# Fitting a nanobody to a Bacillaceae helix-turn-helix protein

A largely helical surface that mixes exposed hydrocarbon with acidic and basic groups poses a double problem: a binder must cover the nonpolar patches without stranding the charges beside them. Here the target was an HTH cro/C1-type domain-containing protein from Bacillaceae, and the binder was a nanobody.

Target sequence: MSSKLTEFGRMTRKLRVEHDEYLKDMAGHLGVTPAYLSAVERGQRNAPYEWVGLLQIAYGLTHDVAERLKQALAESRAYAKLDISHLSAGDRRFMELIAERLQSFDEEER

Starting nanobody: QVQLQESGGGLVQAGGSLRLSCAASGRTDGLIAQGWFRQAPGKEREFVTAILLRNGKTNYADSVKGRFTISRDNAKNTAYLQMNSLKPEDTAVYYCAGIFKDEDDSDDYFSYWGQGTQVTVSS

Predicted starting complex, target first:
């Protein structure tokens, strides 16, 4: 599992420090478990864009900060979709075959 | 399948007060926050205030702090915006907005909007 914080995770951690809150407090604002929030921060789970609005309300974010948080979350989601490096060799091969099939399928349906 | 409907706008003199309502109807079980934005002629829509439904936490734009108060009647699924000490620069169309759980493909974190209600503050 990745131990590295995403940009989103660095931003959420900074918010908690600035507001004297803990992981459990932010998770409460988001309506999720602390474990799930931690997994999103480390890029192991995706989170929906409504988290940006919830955090904006909970921490009084300016528009500019909220937009940067949205961008950081978007980059985390795109990266997670493309990262298959944690899969076994067999799982990676299977995913590669599926991707090849889907691409071939799309071209035929055009 | 969710509708947000504003009411309570109008004309008021500077220093006056006005109360806006935003009733949510339809599939409201996914609603997790409600709030208000406003747009003056020739300007971009700007955040005014919002409230988290889960814990009641609120946020206010600096320009309205101390003058505006957001509240919610959970039984009526309605948010209210009490606007006191109104100024001419508060003149705008006020839009109710909502955050809904699991709005998967939207880039917008406020995903549902009302039609708007005009507030005009005369000097």
């Amino acid at each position: 599992m990745s131990s590295k914080l995403t940009e989103f995770g660095r931003m959420t951690r900074k918010l908690r420090v600035e507001h004297d809150e803990y992981l459990k407090d932010m998770a409460g604002h988001l309506g999720v478990t602390p474990a799930y929030l931690s997994a999103v921060e480390r890029g192991q789970r995706n989170a929906p864009y409504e988290w940006v609005g919830l955090l904006q309300i909970a921490y009084g974010l300016t528009h500019d900060v909220a937009e940067r948080l949205k961008q950081a979350l978007a980059e985390s989601r795109a990266y997670a979709k493309l990262d298959i490096s944690h899969l076994s060799a067999g799982d990676r091969r299977f995913m590669e075959l599926i991707a090849e099939r889907l691409q071939s399928f799309d071209e035929e349906e055009r | 399948q969710v509708q947000l409907q504003e009411s309570g706008g109008g004309l008021v003199q500077a220093g006056g007060s006005l109360r806006l309502s935003c009733a949510a109807s339809g599939r409201t079980d996914g609603l997790i926050a409600q709030g208000w934005f406003r747009q003056a002629p020739g300007k971009e829509r700007e955040f005014v205030t919002a409230i988290l439904l889960r814990n009641g936490k609120t946020n206010y734009a600096d320009s309205v702090k101390g003058r505006f108060t957001i509240s919610r009647d959970n039984a009526k699924n309605t948010a209210y915006l009490q606007m006191n000490s109104l100024k001419p620069e508060d003149t705008a169309v006020y839009y109710c907005a909502g955050i809904f759980k699991d709005e998967d493909d939207s880039d917008d974190y406020f995903s549902y909007w009302g039609q708007g209600t005009q507030v005009t503050v005369s000097s």

Structures and outcomes alike were computed by prediction, and nothing was assayed. Numbering runs sequentially along each chain, without an antibody scheme. Mutations always belong to the binder, and each mutant was compared with the parent sequence, the best design up to that point.

## R54V/K57R/D102G

In CDR2, R54 hydrogen-bonded to the target's G28 backbone and K57 packed against target A58. In CDR3, D102 bonded through its backbone to target E50, bringing like charges together. The mutations improved predicted binding, and this became the parent sequence.

V54 now rested on target H29. R57 formed a salt bridge with target E21 and hydrogen bonds to target H29 and the A58 backbone, while G102 kept its backbone bond. Arginine's broad guanidinium group may have helped, but no mutation was isolated.

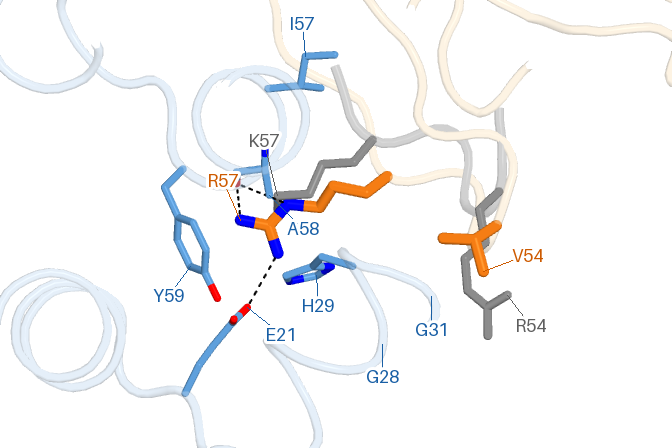
K57R and R54V near target E21, H29 and A58, with old side chains gray, new ones orange and target residues blue. These views use one predicted model apiece and draw its polar contacts as dashes; the discussion ignores those that don't recur across predictions.

## N55K/D104E/S106A

N55 hydrogen-bonded to target H29, D104 paired with target R77, and S106 had no stable partner. Evaluated together, the mutations hurt modelled binding badly.

K55 lost contact, E104 only grazed target P48 and R77, and A106 brushed target Y49. Both polar links probably depended on short side chains, since even the charge-conserving glutamate lost the salt bridge.

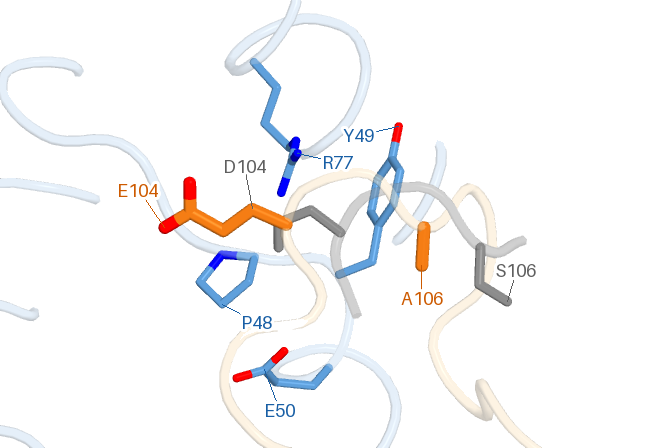
D104E and S106A near target P48, Y49 and R77.

## R57H/N59D/G102N

R57 linked target E21, H29 and A58, N59 lay against target I57, and G102 bonded to target E50. The model suggested that the mutations greatly hindered recognition.

No reliable pose emerged. Histidine may have lacked the reach needed at 57, and aspartate may have been uncomfortable beside a hydrocarbon.

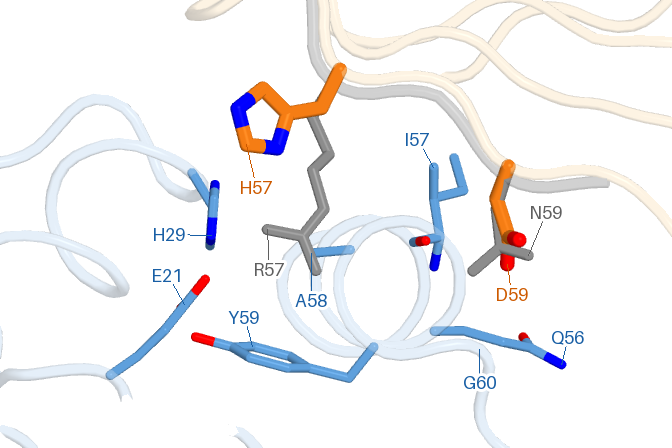
R57H and N59D laid onto the parent's pose, near target E21, H29 and I57.

## I99V/S106G/D107S

In CDR3, I99 packed against target E50 and G53, S106 was free, and D107's backbone bonded to target K70. With these mutations, predicted affinity was severely compromised.

The nanobody docked differently, with V99 out of contact, G106 skimming target V32 and Y36, and S107 against target P48. A shorter side chain at 99 or a looser loop could have been responsible.

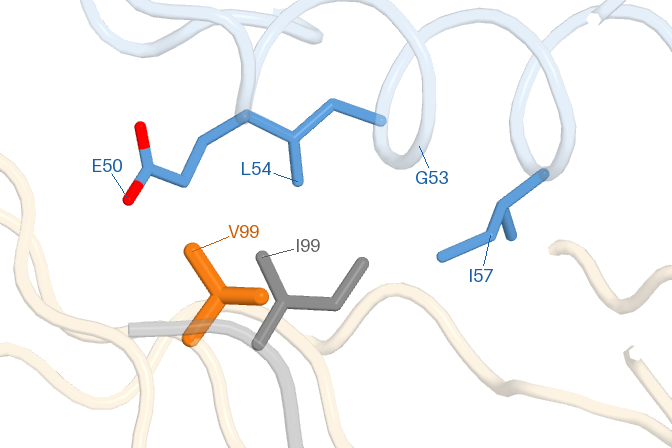
I99V near target E50, G53 and L54.

## R57K/E103S/Y109W

R57 held its polar network, E103 grazed target E50, and Y109 covered target V52, G53 and K70 while bonding to target A66 and E67. The mutant was expected to bind about as strongly as the parent sequence, which stayed.

K57 and W109 kept the packing but lost the polar links, and S103 gained a backbone bond to target E50. Those links were apparently dispensable, unless the gains offset them.

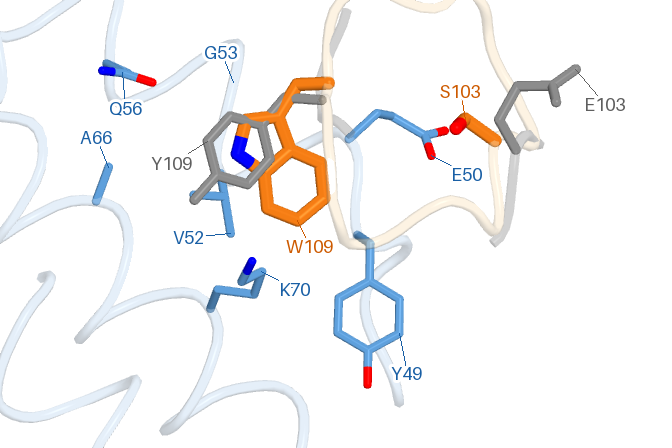
Y109W and E103S near target Y49, E50, V52 and K70.

## A50P/R57Y/D107L

A50 packed against target I57, R57 reached target E21, and D107 bonded to target K70. Carrying the mutations, the binder fared far worse in the prediction.

Its placement was too uncertain to read. Proline may have distorted the strand at 50, and tyrosine lacked the flexible, positive side chain shared by lysine and arginine.

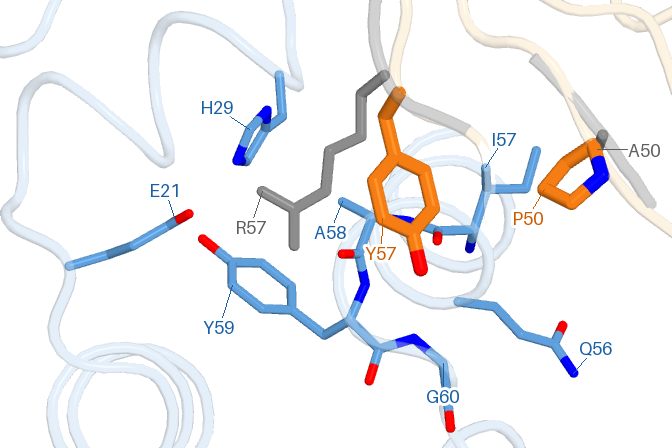
R57Y and A50P laid onto the parent's pose, near target E21, H29 and I57.

## N55Q/G102Y/F110R

N55 bonded to target H29, G102 bonded to target E50, and F110 leaned on target I57. The mutations sharply weakened predicted binding.

The model found no convincing complex. Arginine at 110 would put a charge against nonpolar surface, although the longer amide at 55 or the bulk at 102 could also have mattered.

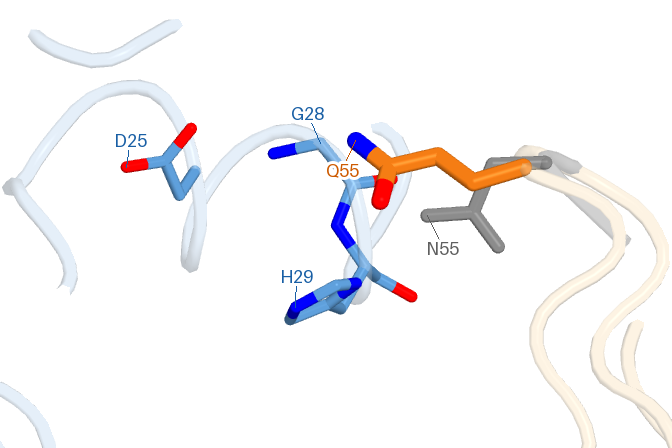
N55Q laid onto the parent's pose, near target D25, G28 and H29.

## E103Y/D105N/F110W

E103 grazed target E50, D105 had no steady partner, and F110 packed on target I57. On evaluation, the mutations helped computed binding and were carried forward.

W110 stayed on target I57, while Y103 and N105 made only glancing contacts. D104 gained hydrogen bonds to target Y49 and E50, and S106 settled against target Y49, though a few contacts elsewhere were lost. The larger ring or the reduced negative charge near target E50 may have seated CDR3 better.

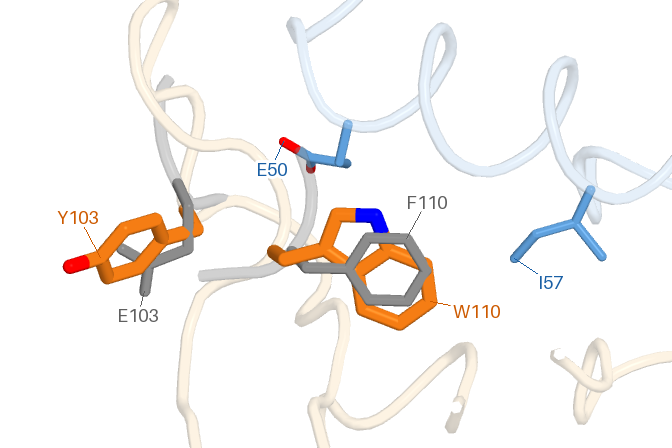
F110W and E103Y near target I57 and E50.

## N55H/F100R/K101S

N55 bonded to target H29, while F100 and K101 merely brushed target E50. The model suggested that these mutations hindered recognition.

H55 kept the hydrogen bond and added packing on target H29, and the other two remained peripheral. The contacts did not explain the loss.

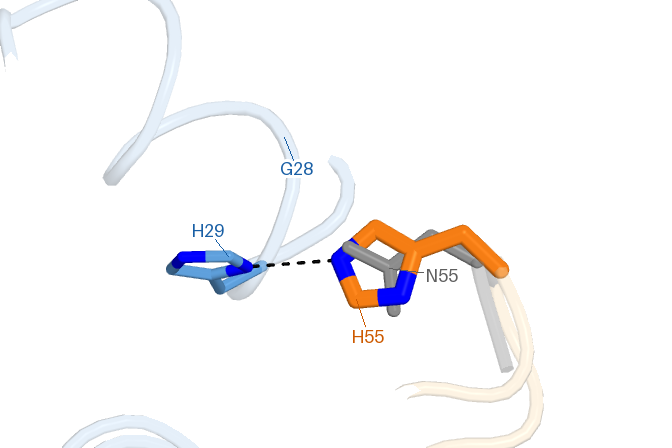
N55H near target G28 and H29.

## A50M/L52H/K101N/S106W

A50 and L52 packed on target I57, with L52 also covering target H29 and L54. K101 grazed target E50, and S106 touched target Y49 and K70. The mutant's predicted affinity fell steeply.

No dependable pose remained. Bulk at 50 and polarity at 52 plausibly spoiled the nonpolar fit, and tryptophan may have crowded position 106.

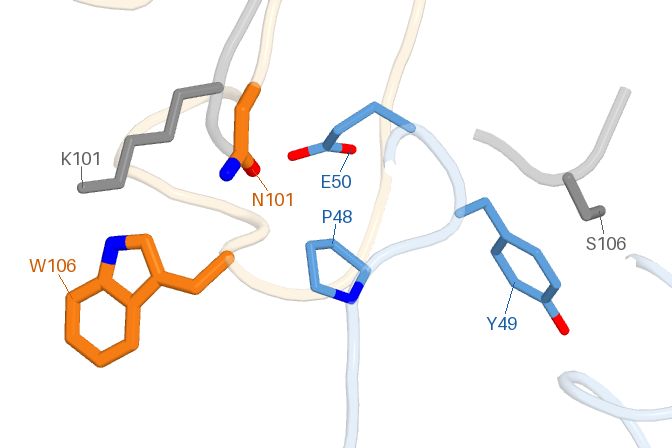
S106W and K101N laid onto the parent's pose, near target P48, Y49 and E50.

## L52Y/N59F/D104E/S106F

L52 and N59 flanked target I57, D104 engaged target P48, Y49, E50 and R77, and S106 lay on target Y49. So mutated, the nanobody was expected to bind much less strongly.

The model could not place it with confidence. The new rings may have overfilled the interface, and D104E had already appeared in another poor mutant.

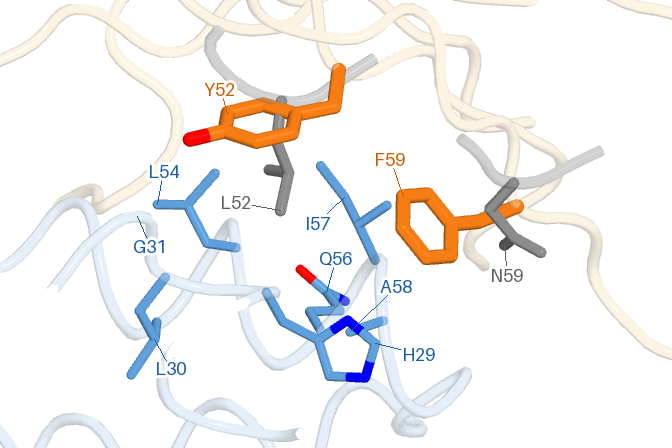
L52Y and N59F near target H29, L54 and I57.

## I51V/F100I/S106H/Y109V

I51 had no steady contact, F100 grazed target E50, S106 touched target Y49 and K70, and Y109 spread across target Y49, E50, V52, G53 and K70. With the mutations, modelled binding resembled that of the parent sequence, which was retained.

V51 and I100 changed little. H106 kept the backbone bond to target K70 and added packing there, while V109 touched only target Y49. The broad aromatic footprint at 109 therefore seemed optional.

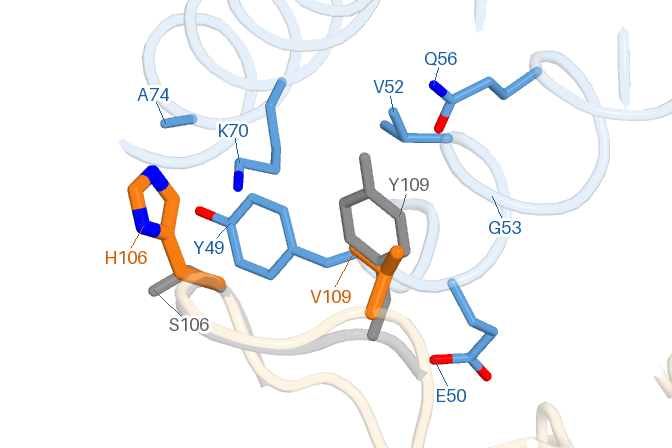
Y109V and S106H near target Y49, V52 and K70.

## G30I/L53V/S106P/Y109P

G30 in CDR1 and L53 in CDR2 had no steady contacts. S106 touched target Y49 and K70, and Y109 lay across the same helices. The mutations strengthened predicted binding, giving a new parent sequence.

P106 preserved serine's contacts, P109 touched only target G53, and I30 and V53 stayed clear of the target. The contacts offered no explanation, though the prolines may have stiffened CDR3 in a suitable shape.

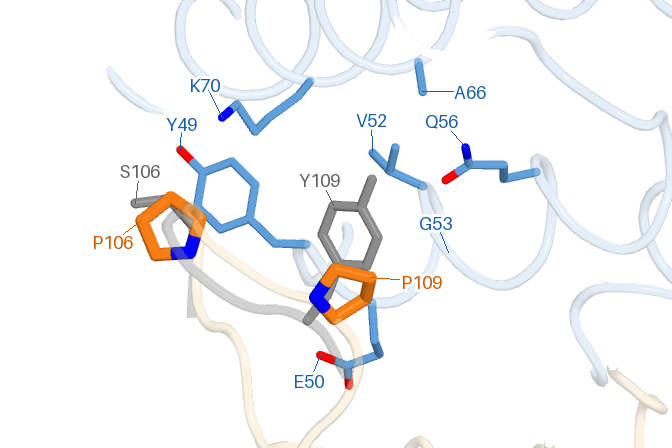
Y109P and S106P near target Y49, G53 and K70.

## I32L/G102D/P109W

I32 in CDR1 packed on target L54, G102 bonded to target E50, and P109 touched target G53. The mutations neither helped nor hurt computed binding and were not kept.

L32 and D102 preserved those contacts, and W109 spread onto target E50, V52 and K70. Aspartate's harmless return suggested that removing the charge at 102 had not been decisive earlier.

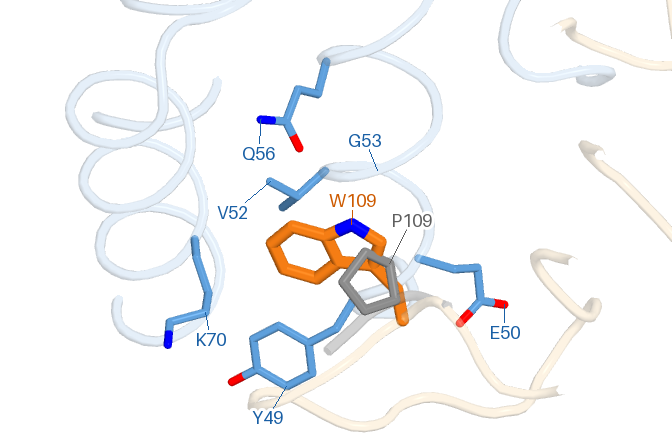
P109W near target E50, V52, G53 and K70.

## N55F/P106M/P109L

N55 bonded to target H29, P106 packed on target Y49 and bonded to target K70, and P109 touched target G53. The model suggested much poorer recognition after these mutations.

F55 shifted to target G28, M106 lost the backbone bond, and L109 lay on target V52 and K70. V54 left target H29, and D104 lost its hold on target P48 and Y49. Added hydrophobic packing apparently could not replace the polar anchoring.

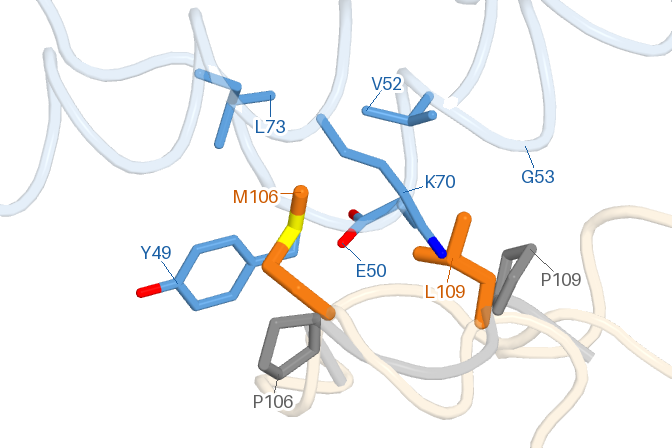
P106M and P109L near target Y49, V52 and K70.

## F100T/G102D/N105D/P109W

F100 and N105 brushed target E50 and Y49, respectively, G102 bonded to target E50, and P109 touched target G53. Predicted affinity was conserved in this mutant, and the parent sequence stood.

T100 and D105 remained marginal, D102 kept the backbone bond, and W109 again widened the contact to no net benefit. These positions seemed permissive.

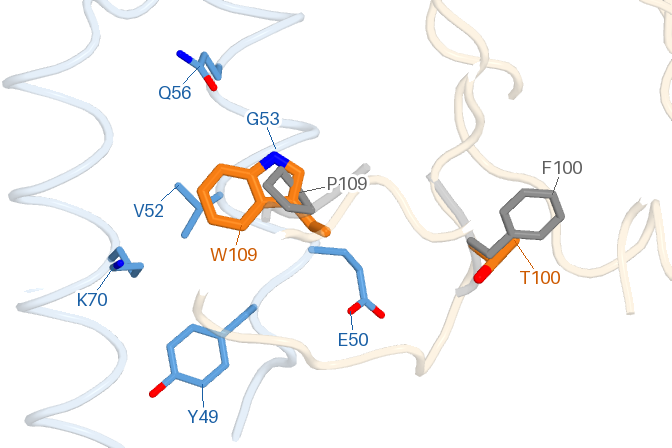
P109W and F100T near target E50, V52 and K70.

## What this target wants from a binder

The best design combined R54V/K57R/D102G, E103Y/D105N/F110W and G30I/L53V/S106P/Y109P. It had a confidently modelled interface and was predicted to bind far better than the starting nanobody.

Final sequence: QVQLQESGGGLVQAGGSLRLSCAASGRTDILIAQGWFRQAPGKEREFVTAILVVNGRTNYADSVKGRFTISRDNAKNTAYLQMNSLKPEDTAVYYCAGIFKGYDNPDDPWSYWGQGTQVTVSS

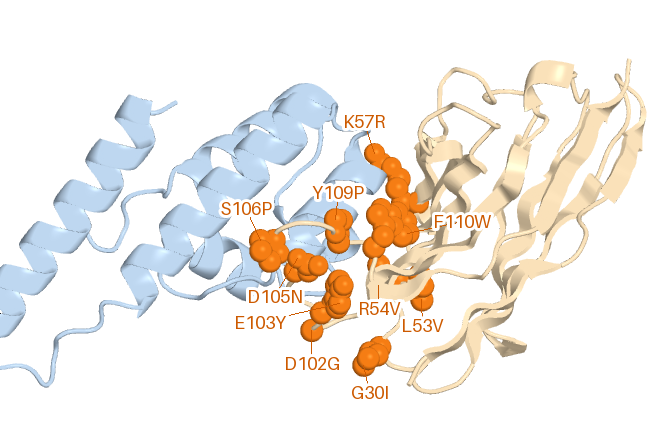
The final complex, with the target pale blue, the binder pale orange and side chains that differ from the start as orange spheres.

Because mutations always came in groups, preferences at single positions remain inferences. The predictions favor a snug, mostly nonpolar cover over target G53, L54 and I57: alanine at binder position 50, aliphatic residues at 32, 52 and 99, asparagine at 59, and an aromatic at 110.

Around that patch, they favor binder N55 bonding to target H29, a long cation at 57 beside target H29 and A58, and D104 pairing with target R77. Every mutant that replaced N55 or D104 lost ground. The backbone at binder positions 102 and 106 should stay bonded to target E50 and K70, with glycine or aspartate at 102 and proline, serine or histidine at 106. Position 109 accepted both small and large side chains.

The predictions argue against lengthening the short polar anchors, placing rings at 52, 57 or 59, enlarging 50 or putting a charge at 110. On this surface, more contact did not reliably mean better predicted binding.